User: The target is a bacterial acetyltransferase: MADIKQGDHKFYTGEDENNPETVITYNDVSDDQIEINHTGVPSEMGGQGLGTALVEAVVNYARDNGKKVSATCPFAAKVIEKHPEFQDVYKG

The starting design is a 69-residue minibinder: STVAAIRRIVAEEGELDLQEIVDDILDKAAANGGSPDTVSPEAASEILAILRSHNMKIFRRVKAAIDAQ

A model of the two together, with the target as the first chain:
Amino acid sequence: MADIKQGDHKFYTGEDENNPETVITYNDVSDDQIEINHTGVPSEMGGQGLGTALVEAVVNYARDNGKKVSATCPFAAKVIEKHPEFQDVYKG
Amino acid sequence: STVAAIRRIVAEEGELDLQEIVDDILDKAAANGGSPDTVSPEAASEILAILRSHNMKIFRRVKAAIDAQ
Repeated sequence: MADIKQGDHKFYTGEDENNPETVITYNDVSDDQIEINHTGVPSEMGGQGLGTALVEAVVNYARDNGKKVSATCPFAAKVIEKHPEFQDVYKG
Repeated sequence: STVAAIRRIVAEEGELDLQEIVDDILDKAAANGGSPDTVSPEAASEILAILRSHNMKIFRRVKAAIDAQ
């Protein structure tokens, strides 16, 4: 499957961090909390679970670095709410 | 109906998580006394925000259906 790579305040697929095929971005709320603010998966890549995989990448990053996750991106918020395994780091 | 059109569009082009999310929103709106055939302003806003943040092609199709109701 596509390799999800880490960029500057993002995880993405594709060759160019500045022109990704798929992407999830976040901003720092504090030293201990990040906030997902955008996802993007084009229709031709839909049906492959990339939206969930991108959210998982952010959740794993937060978990590995002792951070909590919130989401203003509505898609990401709903994905986390539907996946109990992501909720150990989720602040809602 | 508009509700049926939205469910069909998302089922044809969206991923499974997107389908479940949109269906949950529509089911909750109907349970709260909403019409089974039309989409309330509140449900429309929530669905469109999710689609705009995730998939612009589906967003445009669903918005057109809502605008036509």

How does it sit?

Expert: Mostly on its second and third helices. Binder Leu18, Ile21, Ile50 and His54 gather around target Phe75. Binder Glu20 and Glu46 form salt bridges with target Lys82 and Lys78, while binder Asp17, Ser53, His54 and Asn55 hydrogen-bond to target Thr52, Thr39, Val41 and Ser43, respectively. All structures and binding outcomes here are computed estimates, not measurements.

User: With that as the reference, what about asparagine in place of Asp17 and leucine in place of Lys57?

Expert: Computed binding goes down. Asp17, in helix 2, hydrogen-bonds to target Thr52, while Lys57, in helix 4, only grazes target Ser43. The mutant removes both charges and cannot be placed reliably, so either replacement could be responsible.

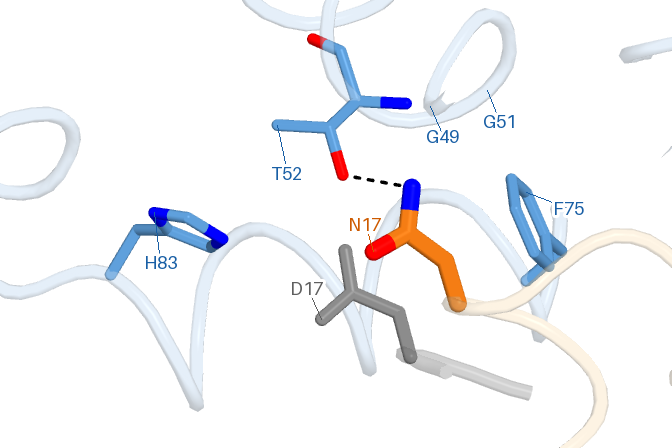
Asparagine in place of Asp17 near target Thr52 and His83, with the old side chain gray, the new one orange and target residues blue. These views use one predicted model apiece and draw its polar contacts as dashes; the discussion ignores those that don't recur across predictions.

User: And aspartate in place of Glu20?

Expert: It is predicted to be tolerated, with little change, so the reference stays. The shorter acid in helix 2 loses the salt bridge to target Lys82, which suggests that this bridge contributes little.

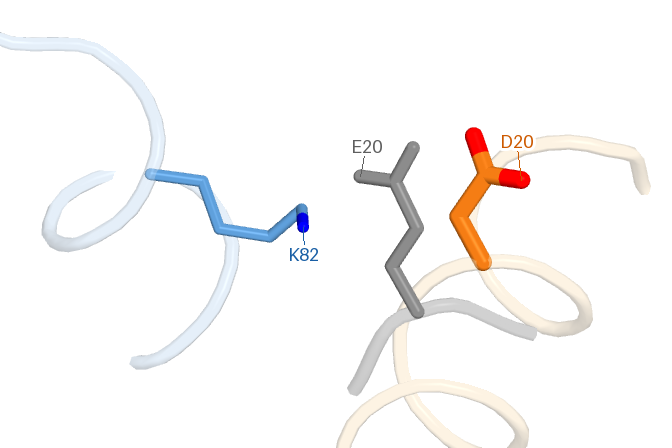
Aspartate in place of Glu20, with target Lys82.

User: Alanine in place of Ile50, with tyrosine in place of Lys57?

Expert: The pair is predicted to impair binding, and no dependable pose emerges. Ile50, in helix 3, rests against target Pro74 and Phe75. Alanine may cover that hydrophobic patch poorly, though the tyrosine could also matter.

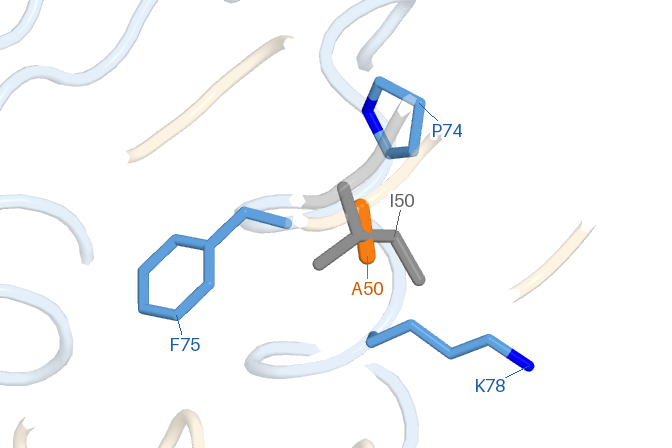
Alanine in place of Ile50, with target Pro74, Phe75 and Lys78.

User: What does histidine in place of Glu15 do?

Expert: Predicted affinity falls, and the mutant's placement is uncertain. Glu15, in the loop before helix 2, lightly touches the glycine-rich target stretch from Gly47 to Thr52. Exposed backbone there may suit a flexible carboxylate better than a ring.

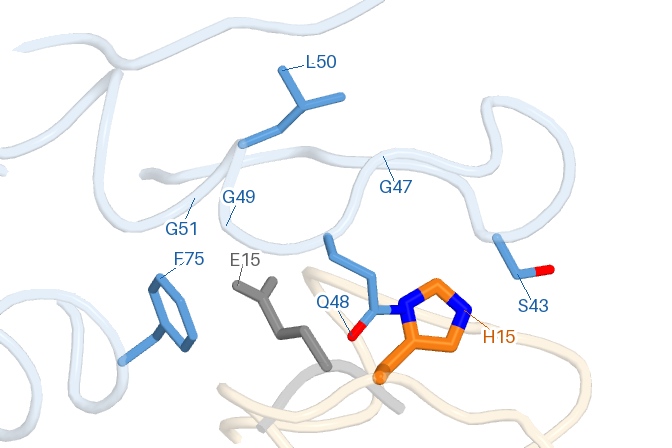
Histidine in place of Glu15, with target Gly47, Gly49 and Gly51.

User: Valine in place of Glu20, together with leucine in place of Ile50?

Expert: This is predicted to be damaging, with no clear docking position. Losing the bridge to target Lys82 costs little with aspartate, so suspicion falls on leucine's different shape against target Pro74 and Phe75, or on valine's poorer fit in a helix.

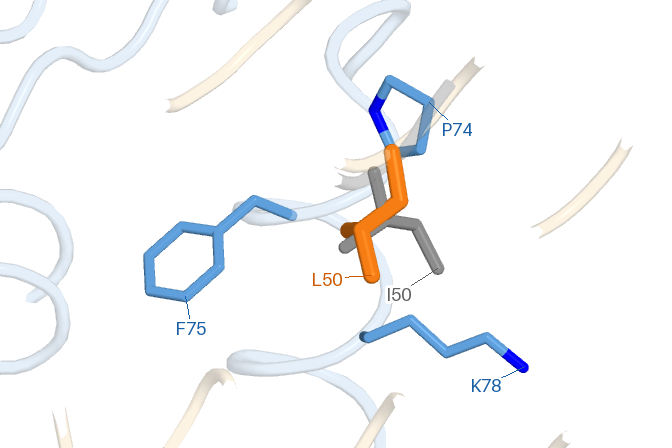
Leucine in place of Ile50, with target Pro74 and Phe75.

User: How about leucine in place of Glu15 and aspartate in place of Asn55?

Expert: Computed binding drops, and the pose is unresolved. Leucine offers the target's glycine-rich stretch no polar group. Asn55, in the loop after helix 3, hydrogen-bonds to target Ser43, and aspartate trades its donor group for a charge. Either could hurt.

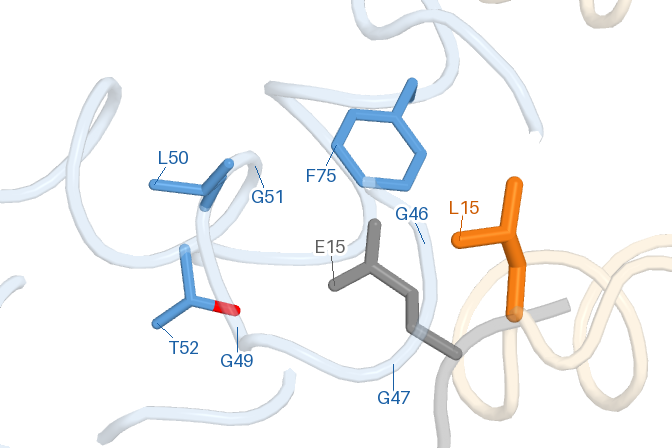
Leucine in place of Glu15, with target Gly49, Gly51 and Thr52.

User: Serine in place of Asp24, plus tyrosine in place of His54?

Expert: Predicted affinity rises sharply, and this mutant becomes the reference. Position 24, in helix 2, has no lasting target contact either way. Tyr54, in helix 3, keeps histidine's backbone hydrogen bond to target Val41 and its packing against Val41 and Phe75. Binder Glu15 now settles against target Gly49 and Gly51 and bonds to Thr52's backbone, while binder Ile21 leaves Phe75. The larger ring may seat the binder better, but the two replacements' effects cannot be separated.

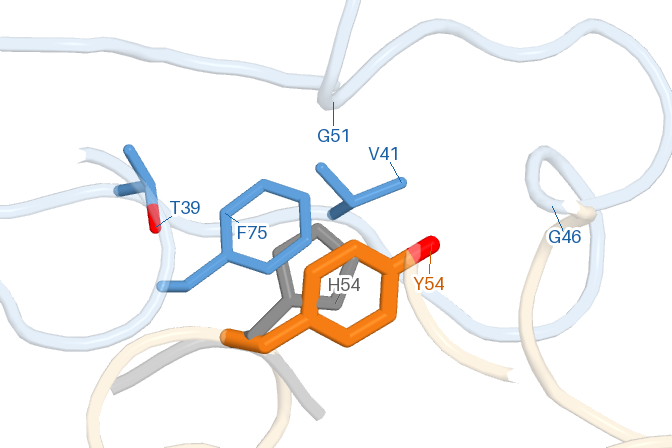
Tyrosine in place of His54, with target Val41 and Phe75.

User: What happens with alanine in place of Ser53?

Expert: It is predicted to impair binding. Ser53, in helix 3, hydrogen-bonds to target Thr39 and to Phe75's backbone. Alanine keeps only the contact with target Pro74, and binder Asn55 loses its bond to target Ser43. The small hydroxyl seems to anchor this region.

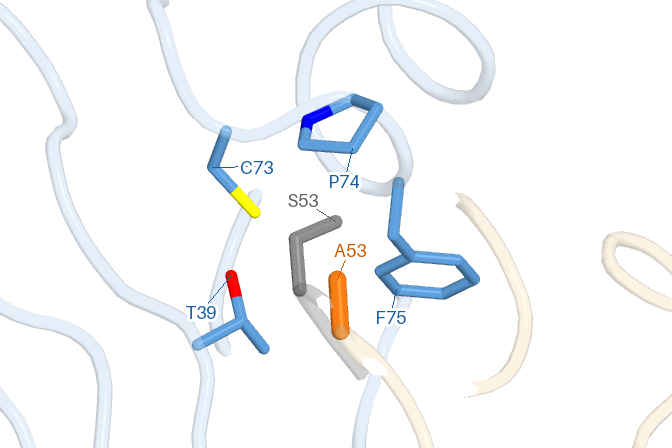
Alanine in place of Ser53, with target Thr39, Pro74 and Phe75.

User: Serine in place of Asp17 and methionine in place of Asn55?

Expert: Computed binding goes down steeply, leaving no trustworthy pose. In the reference, Asp17 hydrogen-bonds to target Thr52 and His83 and pairs with Lys82, while Asn55 bonds to target Ser43 and Val41's backbone. Serine lacks the charge and methionine the amide, so both networks probably suffer.

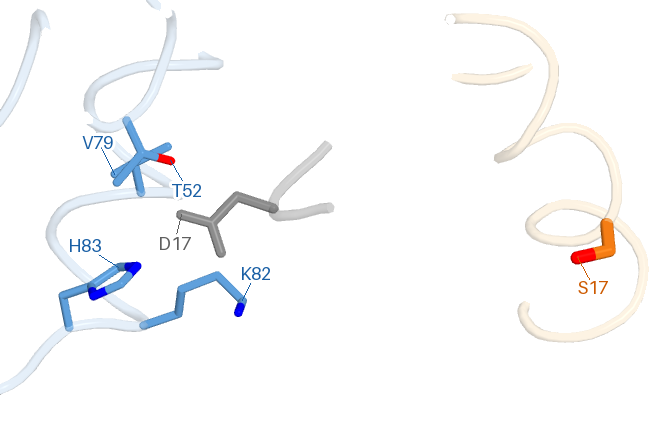
Serine in place of Asp17, laid onto the reference's pose, with target Thr52, Lys82 and His83.

User: Glutamine in place of Glu13, with alanine in place of Lys57?

Expert: Together they are predicted to improve binding greatly, and both carry forward into a new reference. Glu13, in helix 1, bonds to target Ser43; Gln13 instead bonds to the backbones of target Val41 and Gly47. Its amide can donate a hydrogen bond to a carbonyl, which may explain the gain, though Ala57, still just brushing Ser43, could contribute. Binder Ser53 adds a backbone bond with target Thr39 and touches Cys73, while binder Glu15 loses one bond to target Thr52.

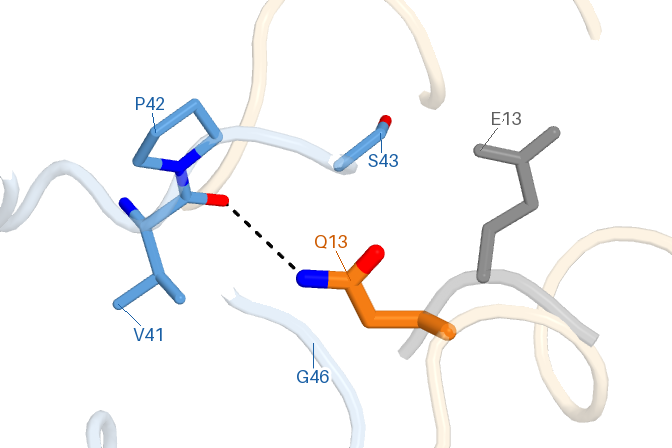
Glutamine in place of Glu13, with target Val41, Pro42 and Ser43.

User: Tyrosine in place of Asp17, and glutamine in place of Asn55?

Expert: These are predicted to be severely damaging, and the binder finds no settled position. Tyrosine puts a bulky neutral ring where the acid meets target Thr52, Lys82 and His83. Glutamine keeps the amide but may overshoot target Val41 and Ser43. Their separate costs are unknown.

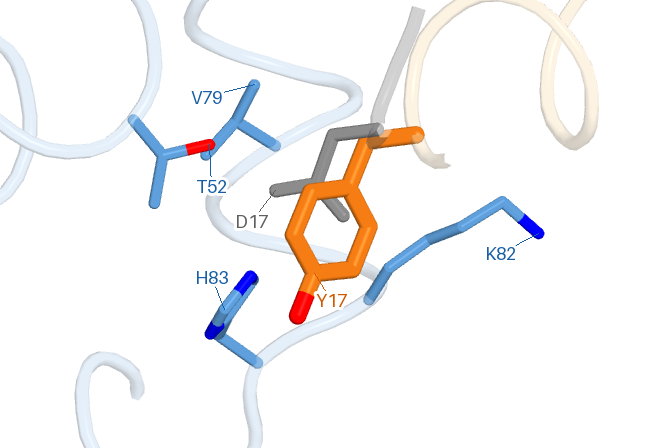
Tyrosine in place of Asp17, with target Thr52, Lys82 and His83.

User: What about glutamine in place of Glu46 and tyrosine in place of Ser53?

Expert: Predicted affinity falls a long way. Gln46, in helix 3, loses the salt bridge to target Lys78. Tyr53 still touches target Cys73 and Pro74 but gives up the bonds to Thr39 and Pha75's backbone, and binder Asn55's bond to target Ser43 disappears. As with alanine, serine's bonds are missing, although the lost bridge may share the blame.

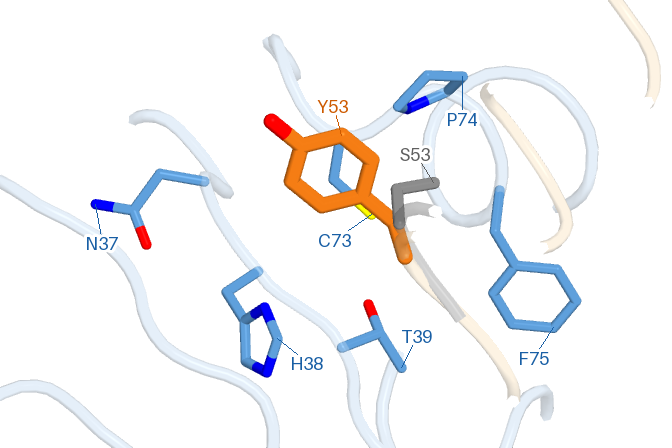
Tyrosine in place of Ser53, with target Thr39, Cys73 and Pro74.

User: Leucine in place of Ala49, plus phenylalanine in place of Tyr54?

Expert: Computed binding is much weaker. Position 49, in helix 3, skims target Pro74 either way, and Phe54 keeps tyrosine's contacts with target Val41 and Phe75. Yet binder Glu15 loses contact with target Gly51 and Thr52's backbone, and binder Ser53 loses a backbone bond with target Thr39. The missing hydroxyl or leucine's bulk may shift the binder.

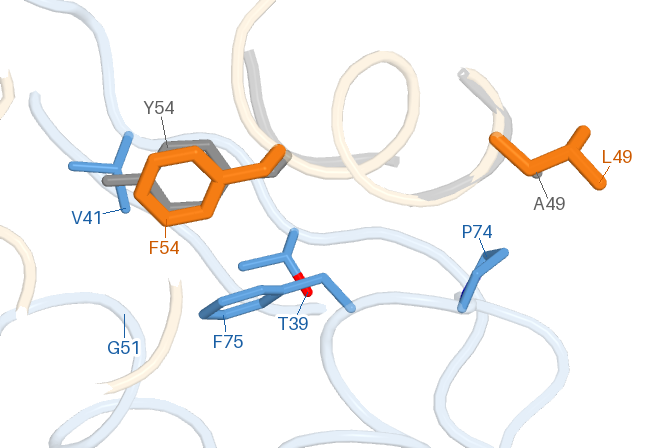
Phenylalanine in place of Tyr54 and leucine in place of Ala49, with target Val41, Pro74 and Phe75.

User: And glutamate in place of Leu16?

Expert: It is predicted to be advantageous, so this mutant is now the reference. Neither residue at this helix 2 position holds a contact with the target, so contacts do not explain the gain. An acid near a helix's start may help stabilize it.

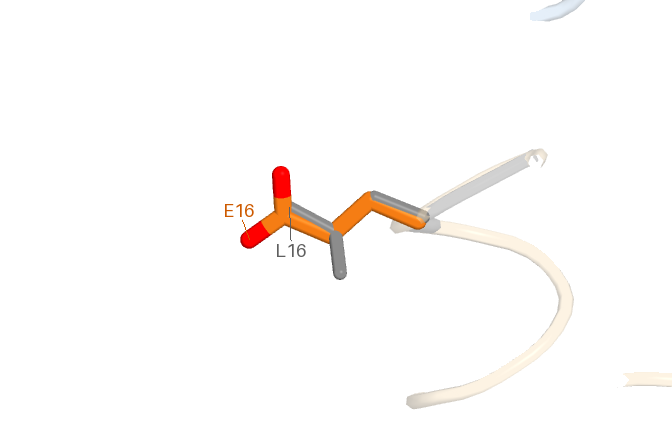
Glutamate in place of Leu16, with no target residue close enough to draw.

User: Histidine in place of Arg52, with methionine in place of Ile58?

Expert: Computed binding goes down. Arg52, in helix 3, and Ile58, in helix 4, lose their faint contacts with target His38 and Ser43, respectively. Binder Glu15 also moves its bonds from the backbone of target Gly51 and Thr52 to that of Gly47, Gln48 and Gly49, possibly a poorer seat.

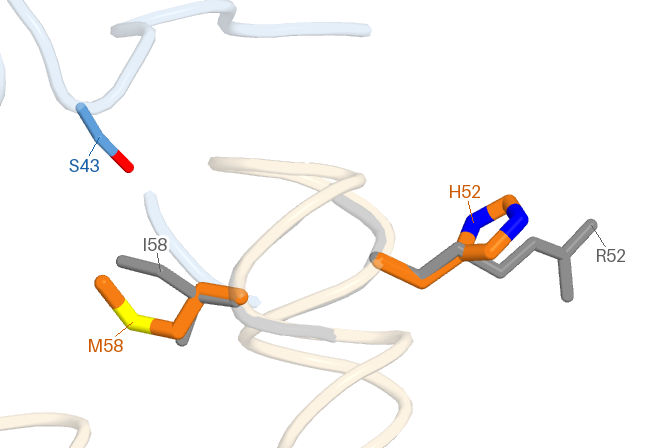
Histidine in place of Arg52 and methionine in place of Ile58, with target Ser43.

User: How does tryptophan in place of Glu15 fare?

Expert: It is predicted to impair binding heavily, with no credible pose. Glu15 lies against target Gly49 and Gly51 and bonds to the backbones of Gly51 and Thr52. Like histidine and leucine, tryptophan lacks the carboxylate that appears to suit those backbone NH groups.

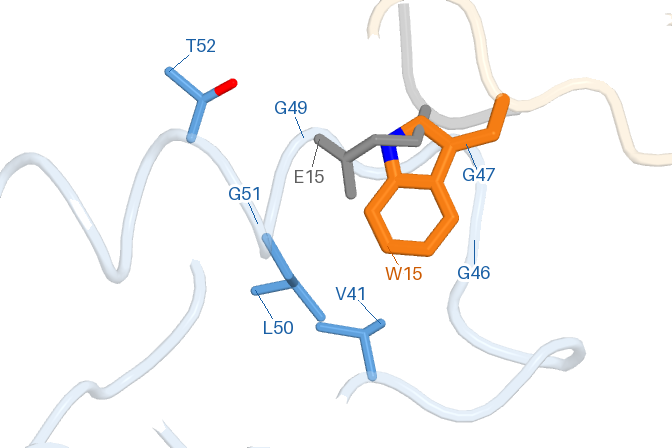
Tryptophan in place of Glu15, with target Gly49, Gly51 and Thr52.

User: Which design comes out best?

Expert: The one carrying Gln13, Glu16, Ser24, Tyr54 and Ala57: STVAAIRRIVAEQGEEDLQEIVDSILDKAAANGGSPDTVSPEAASEILAILRSYNMAIFRRVKAAIDAQ

Its interface is confidently modelled, and its predicted binding is far better than the starting design's.

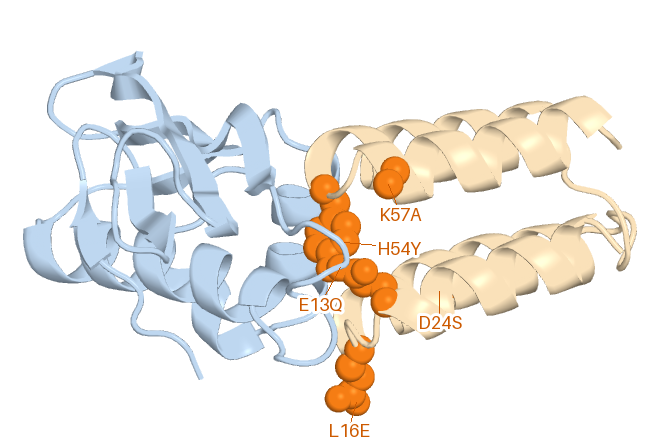
The whole final complex, with the target pale blue, the binder pale orange and side chains that differ from the start as orange spheres.

User: What does this target want from a binder?

Expert: The predictions favor precise polar contacts around a hydrophobic center. The clearest preferences are glutamate at binder position 15, against the backbone of target Gly51 and Thr52, and serine at 53, between target Thr39 and Phe75. Binder Leu18, Ile50 and Tyr54 cover target Phe75, with Ile21 beside target Val79. Glutamate at 16 helps without touching the target.

Paired replacements give less certain support for tyrosine at 54, isoleucine at 50, glutamine at 13 and asparagine at 55, those last two bonding to target Val41's backbone. The same caution applies to Asp17, facing target Thr52, Lys82 and His83, and Glu46, facing target Lys78. Position 20 accepts a shorter acid.

The predictions argue against rings or hydrophobic side chains at 15, trading away serine at 53, and stripping the charge from 17 while also altering Asn55.